# Reading a nanobody's interface with RecX

The target is the regulatory protein RecX from Bacteroidota, or possibly one domain of it. Its site is a mostly helical surface mixing charged, polar and hydrophobic side chains.

Target sequence: MLLQTKAAITHYCEYQERCHSEVRNKLYELGCTTPEVEDGIAGLIEIGLLNEERFARAYARGKFRMKQWGREKIKQQLKLKKISDYCIKNGLSEIDAEEYDRIFQKLMEKKVNELKSERSEMVLKSKIYRYMVQKGYERDMVIDLLNNMIKEKKKY

Starting nanobody: EVQLVESGGGLVQAGGSLRLSCAASGFTISTGLSTWYRQAPGKEREWVAAIFRSGGAFYADSVKGRFTISRDNSKNTVYLQMNSLKPEDTAVYYCNVYRLSSNFKGVNYWGQGTQVTVSS

Backbone model:
């Protein structure tokens, strides 16, 4: 591997946490062969610049805090990045349940207020449901909260 | 042990007022969404009003301008002030609090209800 390629990939990893697939793609983009890519990844792991669990933790914490993403969206994105189930579970543990509930309810309230002119309760619930699920919040939680915020008809 | 206890129901003439209370023990009521429901005999349970953790409130159309939901955090209690009561408001009124458990599961706490009867 060329010295300037080594310097570039080192800087790439030092700039922010990276996952294996991101580093692999960057090394190919820099013109590495497959043997060079695998050797480069192994070297970065050895010196501690590449760590899948550390990436998963930083990703989950960052996306929740900065984008207010729910756990399902964070999990889905980590799976697309080829993160192991073990590392995804540990990454999601960075999200405090009380803080998660606070943000979840805040987003629900904000969306209810944005859509308060909607006259159809079913359309209102559907729009809020879609928004919250697209943000990555668990479907059962969203349904439960909607049933406590907006007119509900339950058969007993 | 978590409990919600409703009180303040009773018999009142049309046009009168009542204040319902929902006192929480075993958790902090301001950490959840508090909701009043009502159920008249032979009818489905009806959502009435809710108050967010922020204190923002919203109401069913049938009670807007007549009912006010509020929360006193120092007493760990949610209130429903009911004014200009109508016979159609006759029901058992239930308090519900929704919050997320430490396992990321929604939890609903329910009171046992308080009867409100509005005579014509």
């Amino acid at each position: 591997m060329l010295l300037q390629t080594k310097a570039a990939i080192t800087h790439y990893c030092e700039y922010q946490e990276r996952c294996h697939s991101e580093v692999r793609n960057k090394l190919y983009e820099l013109g590495c062969t497959t043997p060079e890519v695998e050797d480069g990844i192994a070297g970065l792991i050895e010196i501690g610049l590449l760590n899948e669990e550390r990436f998963a933790r930083a990703y989950a914490r960052g996306k929740f805090r900065m984008k207010q993403w729910g756990r399902e969206k964070i999990k889905q994105q980590l799976k697309l990045k080829k993160i192991s189930d073990y590392c995804i579970k540990n990454g999601l543990s960075e999200i405090d349940a009380e803080e998660y509930d606070r943000i979840f309810q805040k987003l629900m309230e904000k969306k209810v207020n944005e859509l308060k002119s909607e006259r159809s309760e079913m359309v209102l619930k559907s729009k809020i449901y879609r928004y919250m699920v697209q943000k990555g919040y668990e479907r059962d939680m969203v349904i439960d909260l909607l049933n406590n915020m907006i007119k509900e008809k339950k058969k007993y | 042990e978590v409990q919600l206890v409703e009180s303040g129901g009773g018999l009142v003439q049309a046009g009168g007022s009542l204040r319902l209370s929902c006192a929480a023990s075993g958790f902090t009521i301001s950490t959840g969404l508090s909701t009043w429901y009502r159920q008249a005999p032979g009818k489905e349970r009806e959502w009435v009003a809710a108050i967010f953790r922020s204190g923002g409130a919203f109401y069913a159309d049938s009670v807007k301008g007549r009912f006010t939901i509020s929360r006193d955090n120092s007493k760990n209690t949610v209130y429903l002030q009911m004014n200009s009561l109508k016979p159609e408001d006759t029901a058992v009124y239930y308090c519900n609090v929704y919050r997320l458990s430490s396992n990321f599961k929604g939890v609903n706490y329910w009171g046992q209800g308080t009867q409100v009867t509005v005579s014509s």

All structures and binding outcomes here are computed predictions, with no measured affinities behind them. Residues are numbered sequentially along each chain, not by an antibody scheme. Each mutant is compared with the parent sequence, the best design up to that point.

## The CDR2 and CDR3 loops

What does F to Y at position 52 of the binder's CDR2 do?

Result: It is predicted to diminish binding sharply. Phenylalanine lies against target E109 and M149, whereas tyrosine hydrogen-bonds to target D101 and meets M141 in a shifted pose. Binder Y37, W47 and Y98 also lose contacts. The original spot may not accommodate a hydroxyl.

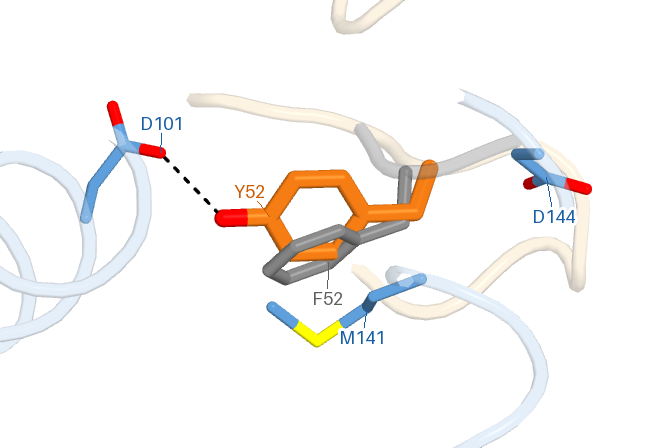
F to Y at 52 near target D101, M141 and D144, with the old binder overlaid on the new pose (old side chain gray, new orange, target residues blue). Only one of the repeated predictions is pictured each time, with dashes for its possible hydrogen bonds; some don't hold up in repeat predictions, and the text doesn't count them.

How does F to I at position 104, in CDR3, fare?

Result: This mutant is expected to be a much weaker binder. The ring touches target R71, I95, A97 and Y100; isoleucine trades I95 for M141, and binder L100 loses its backbone hydrogen bond to target D101. A shorter, branched side chain probably fills this space poorly.

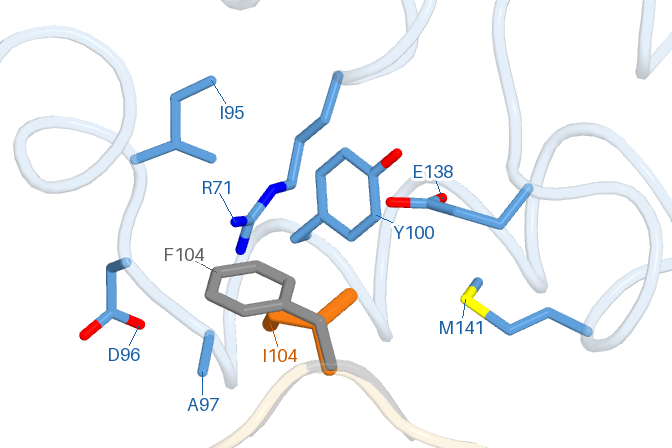
F to I at 104, with target R71, I95, A97 and Y100.

What about S to G at position 101, in the same loop?

Result: The mutation is predicted to be tolerated, without a gain, so the parent stays. Both residues only graze target A97, suggesting that the serine side chain contributes little.

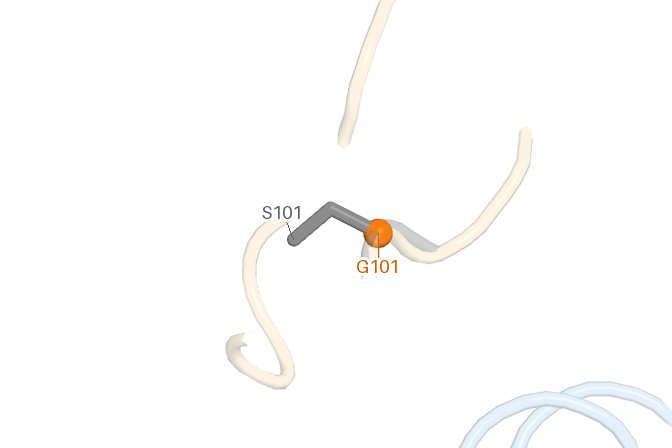
S to G at 101, with no target residue near enough to draw.

## CDR1 and CDR3

What follows from L to R at position 33, in CDR1?

Result: By the model, the mutant is far less likely to bind. Leucine nestles against target L145, N148 and M149, and its backbone hydrogen-bonds to Q105. Arginine yields no reliable pose, plausibly because its charge would face a largely hydrophobic patch.

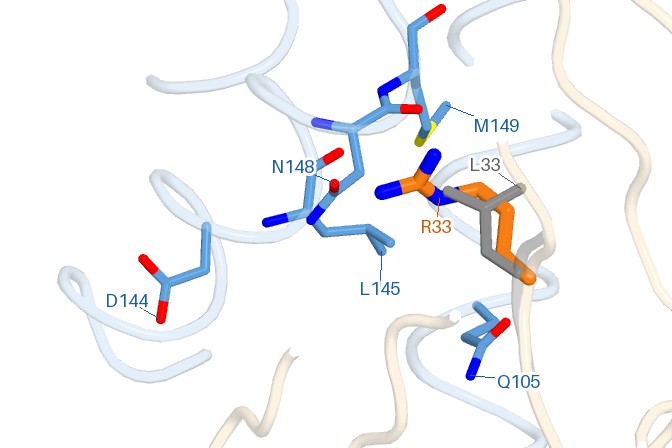
L to R at 33, overlaid on the parent's pose, near target Q105, L145, N148 and M149.

How does Y to Q at position 98, in CDR3, compare?

Result: It is predicted to be very damaging. Tyrosine rests on target D144 and L145 and hydrogen-bonds to the M141 backbone. Glutamine keeps the first two contacts but bonds to target N148 instead, while binder T35 loses its bond to that residue's backbone. The new polar contact apparently cannot replace an aromatic ring.

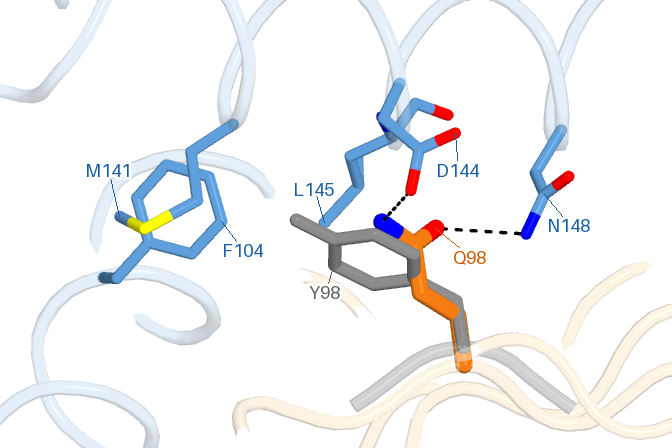
Y to Q at 98, with target M141, D144, L145 and N148.

What happens with S to W at position 102, further along CDR3?

Result: A much weaker binder is expected. Tryptophan, like serine, only brushes target A97, yet the pose shifts and binder W47 parts from target K151. The local contacts do not explain so large a loss.

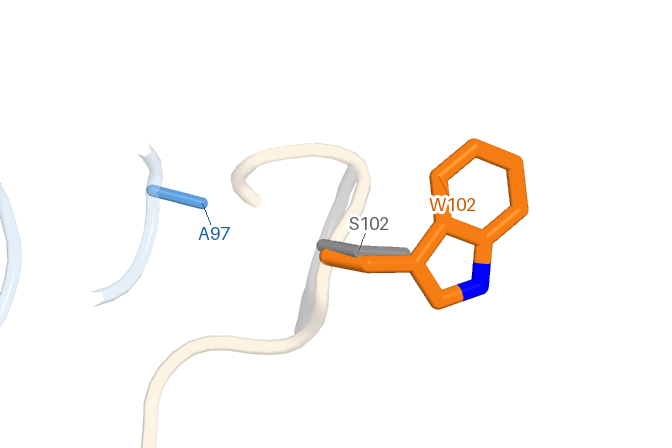
S to W at 102, beside target A97.

And F to Y at position 104 of the binder?

Result: This is predicted to diminish binding greatly. Tyrosine retains target R71, A97 and Y100, but replaces packing against I95 with a hydrogen bond to its backbone. Binder W47 also gains a bond to the target M149 backbone. Together with the isoleucine mutant, this suggests a pocket suited to a plain, nonpolar ring.

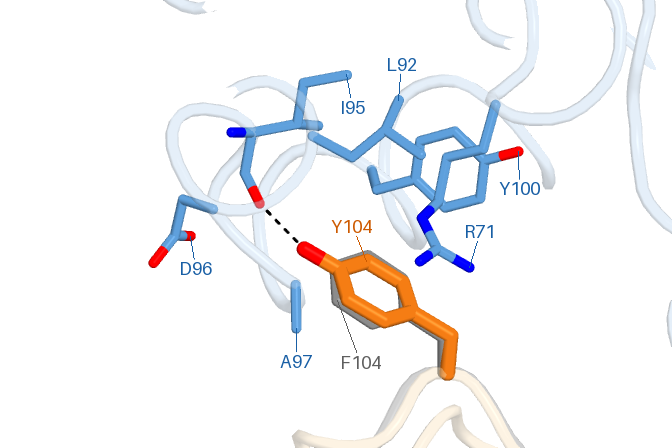
F to Y at 104, with target R71, I95, A97 and Y100.

What is the effect of Y to P at position 98?

Result: The model finds binding far less likely. No dependable pose emerges to replace tyrosine's contacts with target M141, D144 and L145. Proline removes the aromatic surface and constrains the backbone, and either could be responsible.

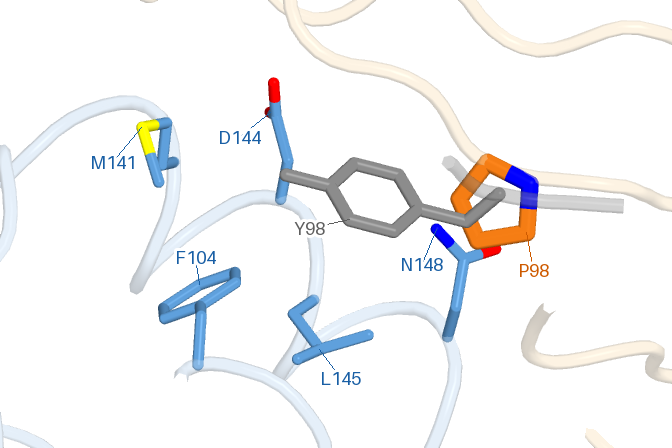
Y to P at 98, overlaid on the parent's pose, near target M141, D144 and L145.

## The loops and the neighbouring framework

How does F to I at position 52 turn out?

Result: It is predicted to be severely damaging. Where phenylalanine covers target E109 and M149, isoleucine gives no trustworthy pose. Hydrophobicity alone seems insufficient here; a broad, flat ring may be needed.

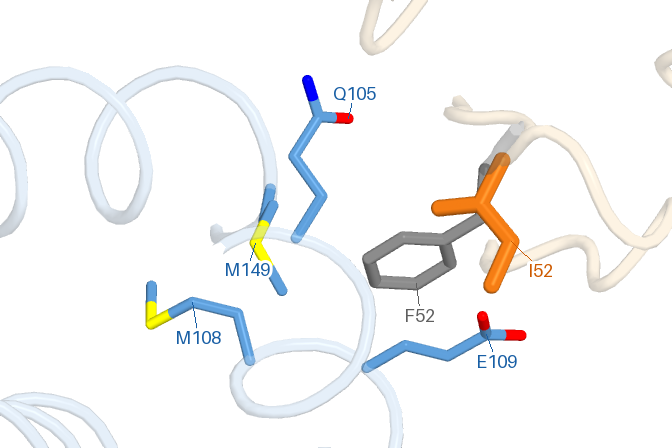
F to I at 52, overlaid on the parent's pose, near target E109 and M149.

What does L to I at position 100, in CDR3, bring?

Result: It is predicted to boost binding, and the mutant becomes the parent sequence. Both residues touch target D101 and M141 and hydrogen-bond to D101 through their backbone. Isoleucine exchanges target Y100 for target F104, and binder N96 gains a hydrogen bond to target N148. Branching nearer the backbone may fit this hydrophobic patch more snugly.

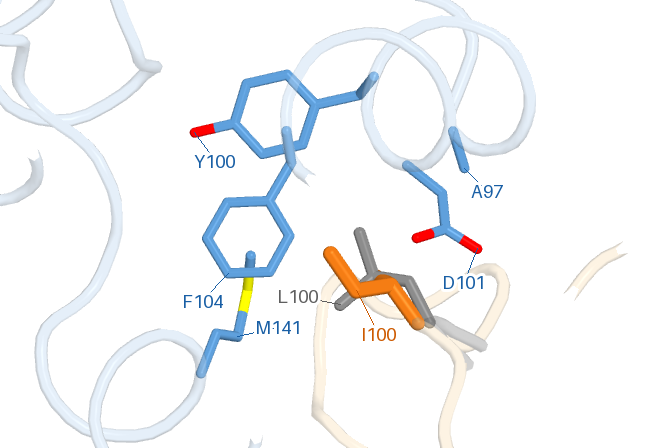
L to I at 100, with target Y100, D101, F104 and M141.

What about T to K at position 35, at the edge of CDR1?

Result: Expect a far weaker binder than the new parent. Threonine hydrogen-bonds to the backbone of target N148, while lysine merely leans on that residue. Binder N96 loses its bond to N148, and binder Y98 its contact with target F104. The long, charged side chain may crowd its neighbours.

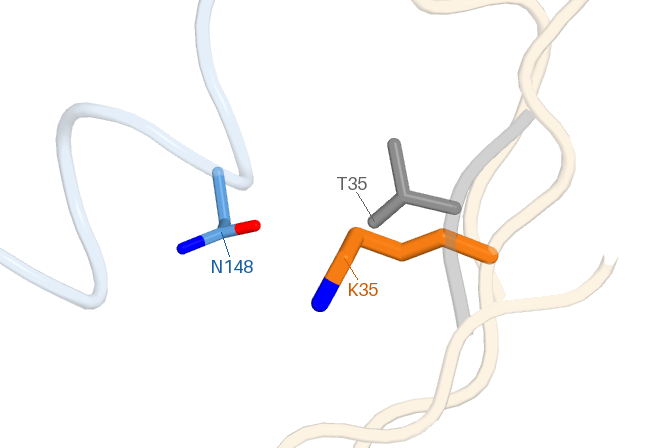
T to K at 35, beside target N148.

How does Y to W at position 98 perform?

Result: The mutation is predicted to be advantageous and is carried forward with I100. Like tyrosine in this parent, tryptophan contacts target F104 and L145, but its hydrogen bond goes to D144 rather than the M141 backbone. Binder I100 also gains contact with target Y100. Given the glutamine and proline mutants, a large aromatic hydrogen-bond donor seems to suit this position.

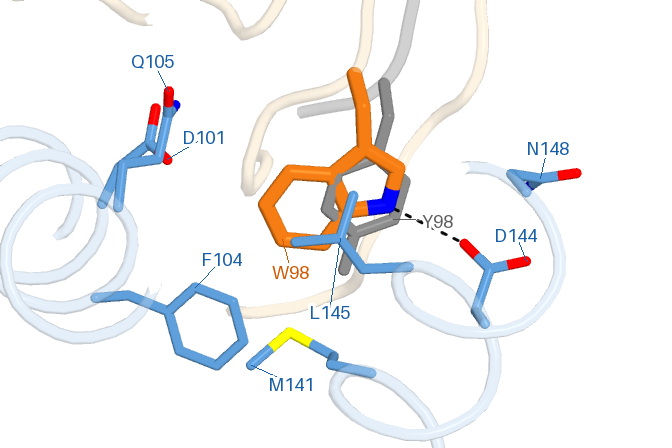
Y to W at 98, with target F104, M141, D144 and L145.

## Around the target's D101 to E109 helix

What comes of F to W at position 52?

Result: Predicted binding is essentially unchanged, and the parent is kept. Tryptophan preserves phenylalanine's contacts with target E109 and M149 and adds M108 and V112. The position appears to accept a ring without a hydroxyl, though extra surface earns nothing.

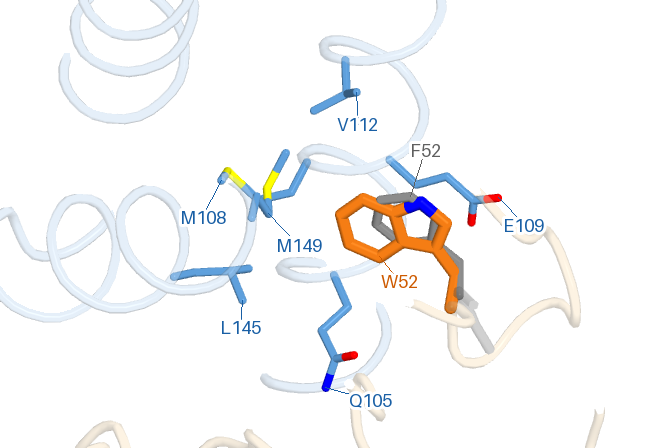
F to W at 52, with target M108, E109, V112 and M149.

What does R to I at position 53, in CDR2, change?

Result: The model rates this mutant about as likely to bind, and it is not adopted. Isoleucine gives up arginine's salt bridge with target D101 but still touches R102 and Q105. The charge pair seems dispensable, perhaps because water competes for it.

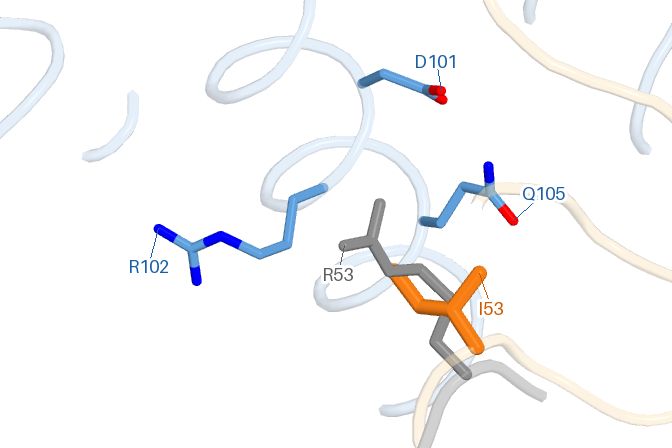
R to I at 53, with target D101, R102 and Q105.

How about L to M at position 33?

Result: It is predicted to be tolerated, with no advantage, so leucine stays. Methionine keeps the backbone bond to target Q105 and the contacts with L145 and M149, and reaches N148, which leucine no longer touches in this parent. Unlike arginine, it preserves the hydrophobic character this patch seems to prefer.

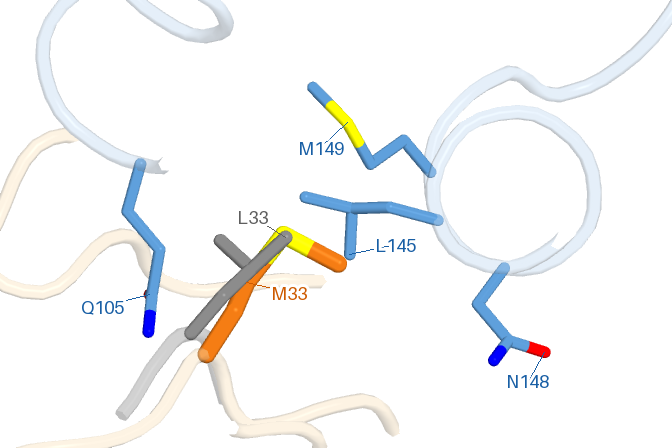
L to M at 33, with target Q105, L145, N148 and M149.

Where does G to Q at position 32, in CDR1, lead?

Result: No real change in binding is expected, and glycine remains. Glycine scarcely meets target Q105, whereas glutamine hydrogen-bonds to both Q105 and D101. Binder L33 and W98 gain contacts too, but binder T31 loses its bond to Q105, and binder R53 its salt bridge and its contact with target R102. Gains and losses may cancel.

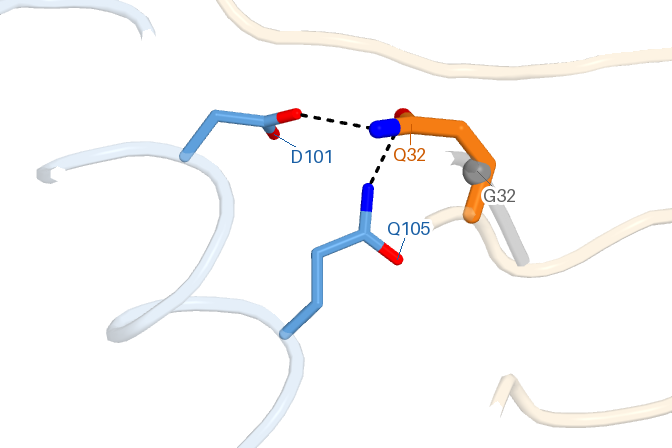
G to Q at 32, with target D101 and Q105.

What is the effect of I to T at position 100?

Result: It is predicted to diminish binding, so isoleucine is retained. Threonine adds a hydrogen bond to target D101 but loses isoleucine's contacts with target Y100 and F104, while binder F104 separates from target I95. Hydrophobic bulk appears to matter more than the extra bond.

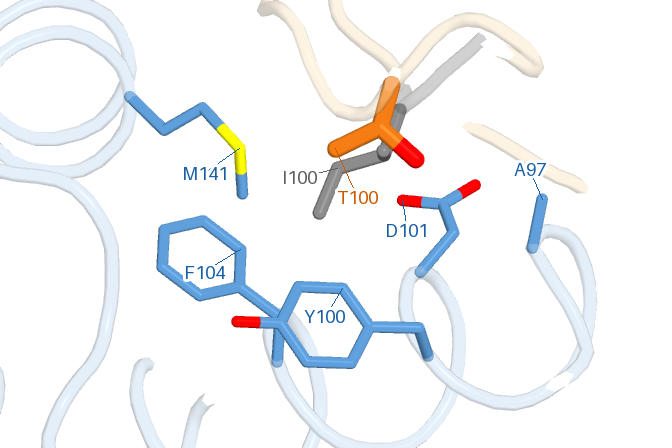
I to T at 100, with target Y100, D101, F104 and M141.

## What the RecX surface favors

The best design carries two mutations, L to I at position 100 and Y to W at position 98. It is expected to be a much stronger binder than the starting nanobody, and its interface is modelled with confidence.

Final sequence: EVQLVESGGGLVQAGGSLRLSCAASGFTISTGLSTWYRQAPGKEREWVAAIFRSGGAFYADSVKGRFTISRDNSKNTVYLQMNSLKPEDTAVYYCNVWRISSNFKGVNYWGQGTQVTVSS

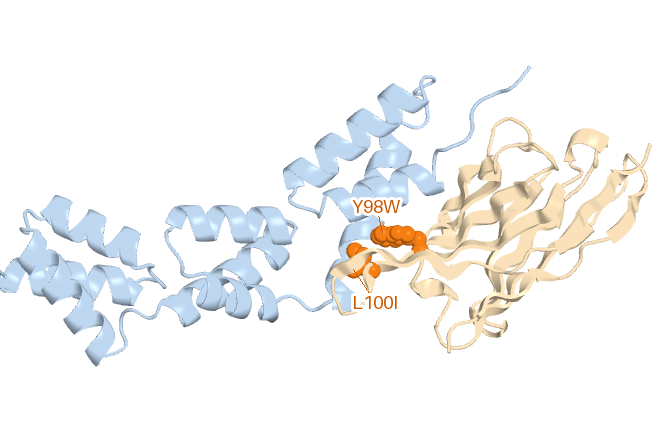
The final complex, with the target pale blue, the binder pale orange and the changed side chains as orange spheres.

The predictions favor an interface carried by well-fitted hydrophobic side chains. In the binder's CDR3, that means tryptophan at 98 against target F104, L145 and D144; isoleucine at 100 against target Y100, F104 and M141; and phenylalanine at 104 among target R71, I95, A97 and Y100. Around target M149, they favor leucine or methionine at binder position 33, and phenylalanine or tryptophan at 52. Binder positions 32, 53 and 101 each tolerate the substitution tried.

The predictions argue against long, positively charged side chains at binder positions 33 and 35, tyrosine or isoleucine at 52 and 104, glutamine or proline at 98, threonine at 100 and tryptophan at 102. In these models, a new hydrogen bond does not make up for lost hydrophobic fit.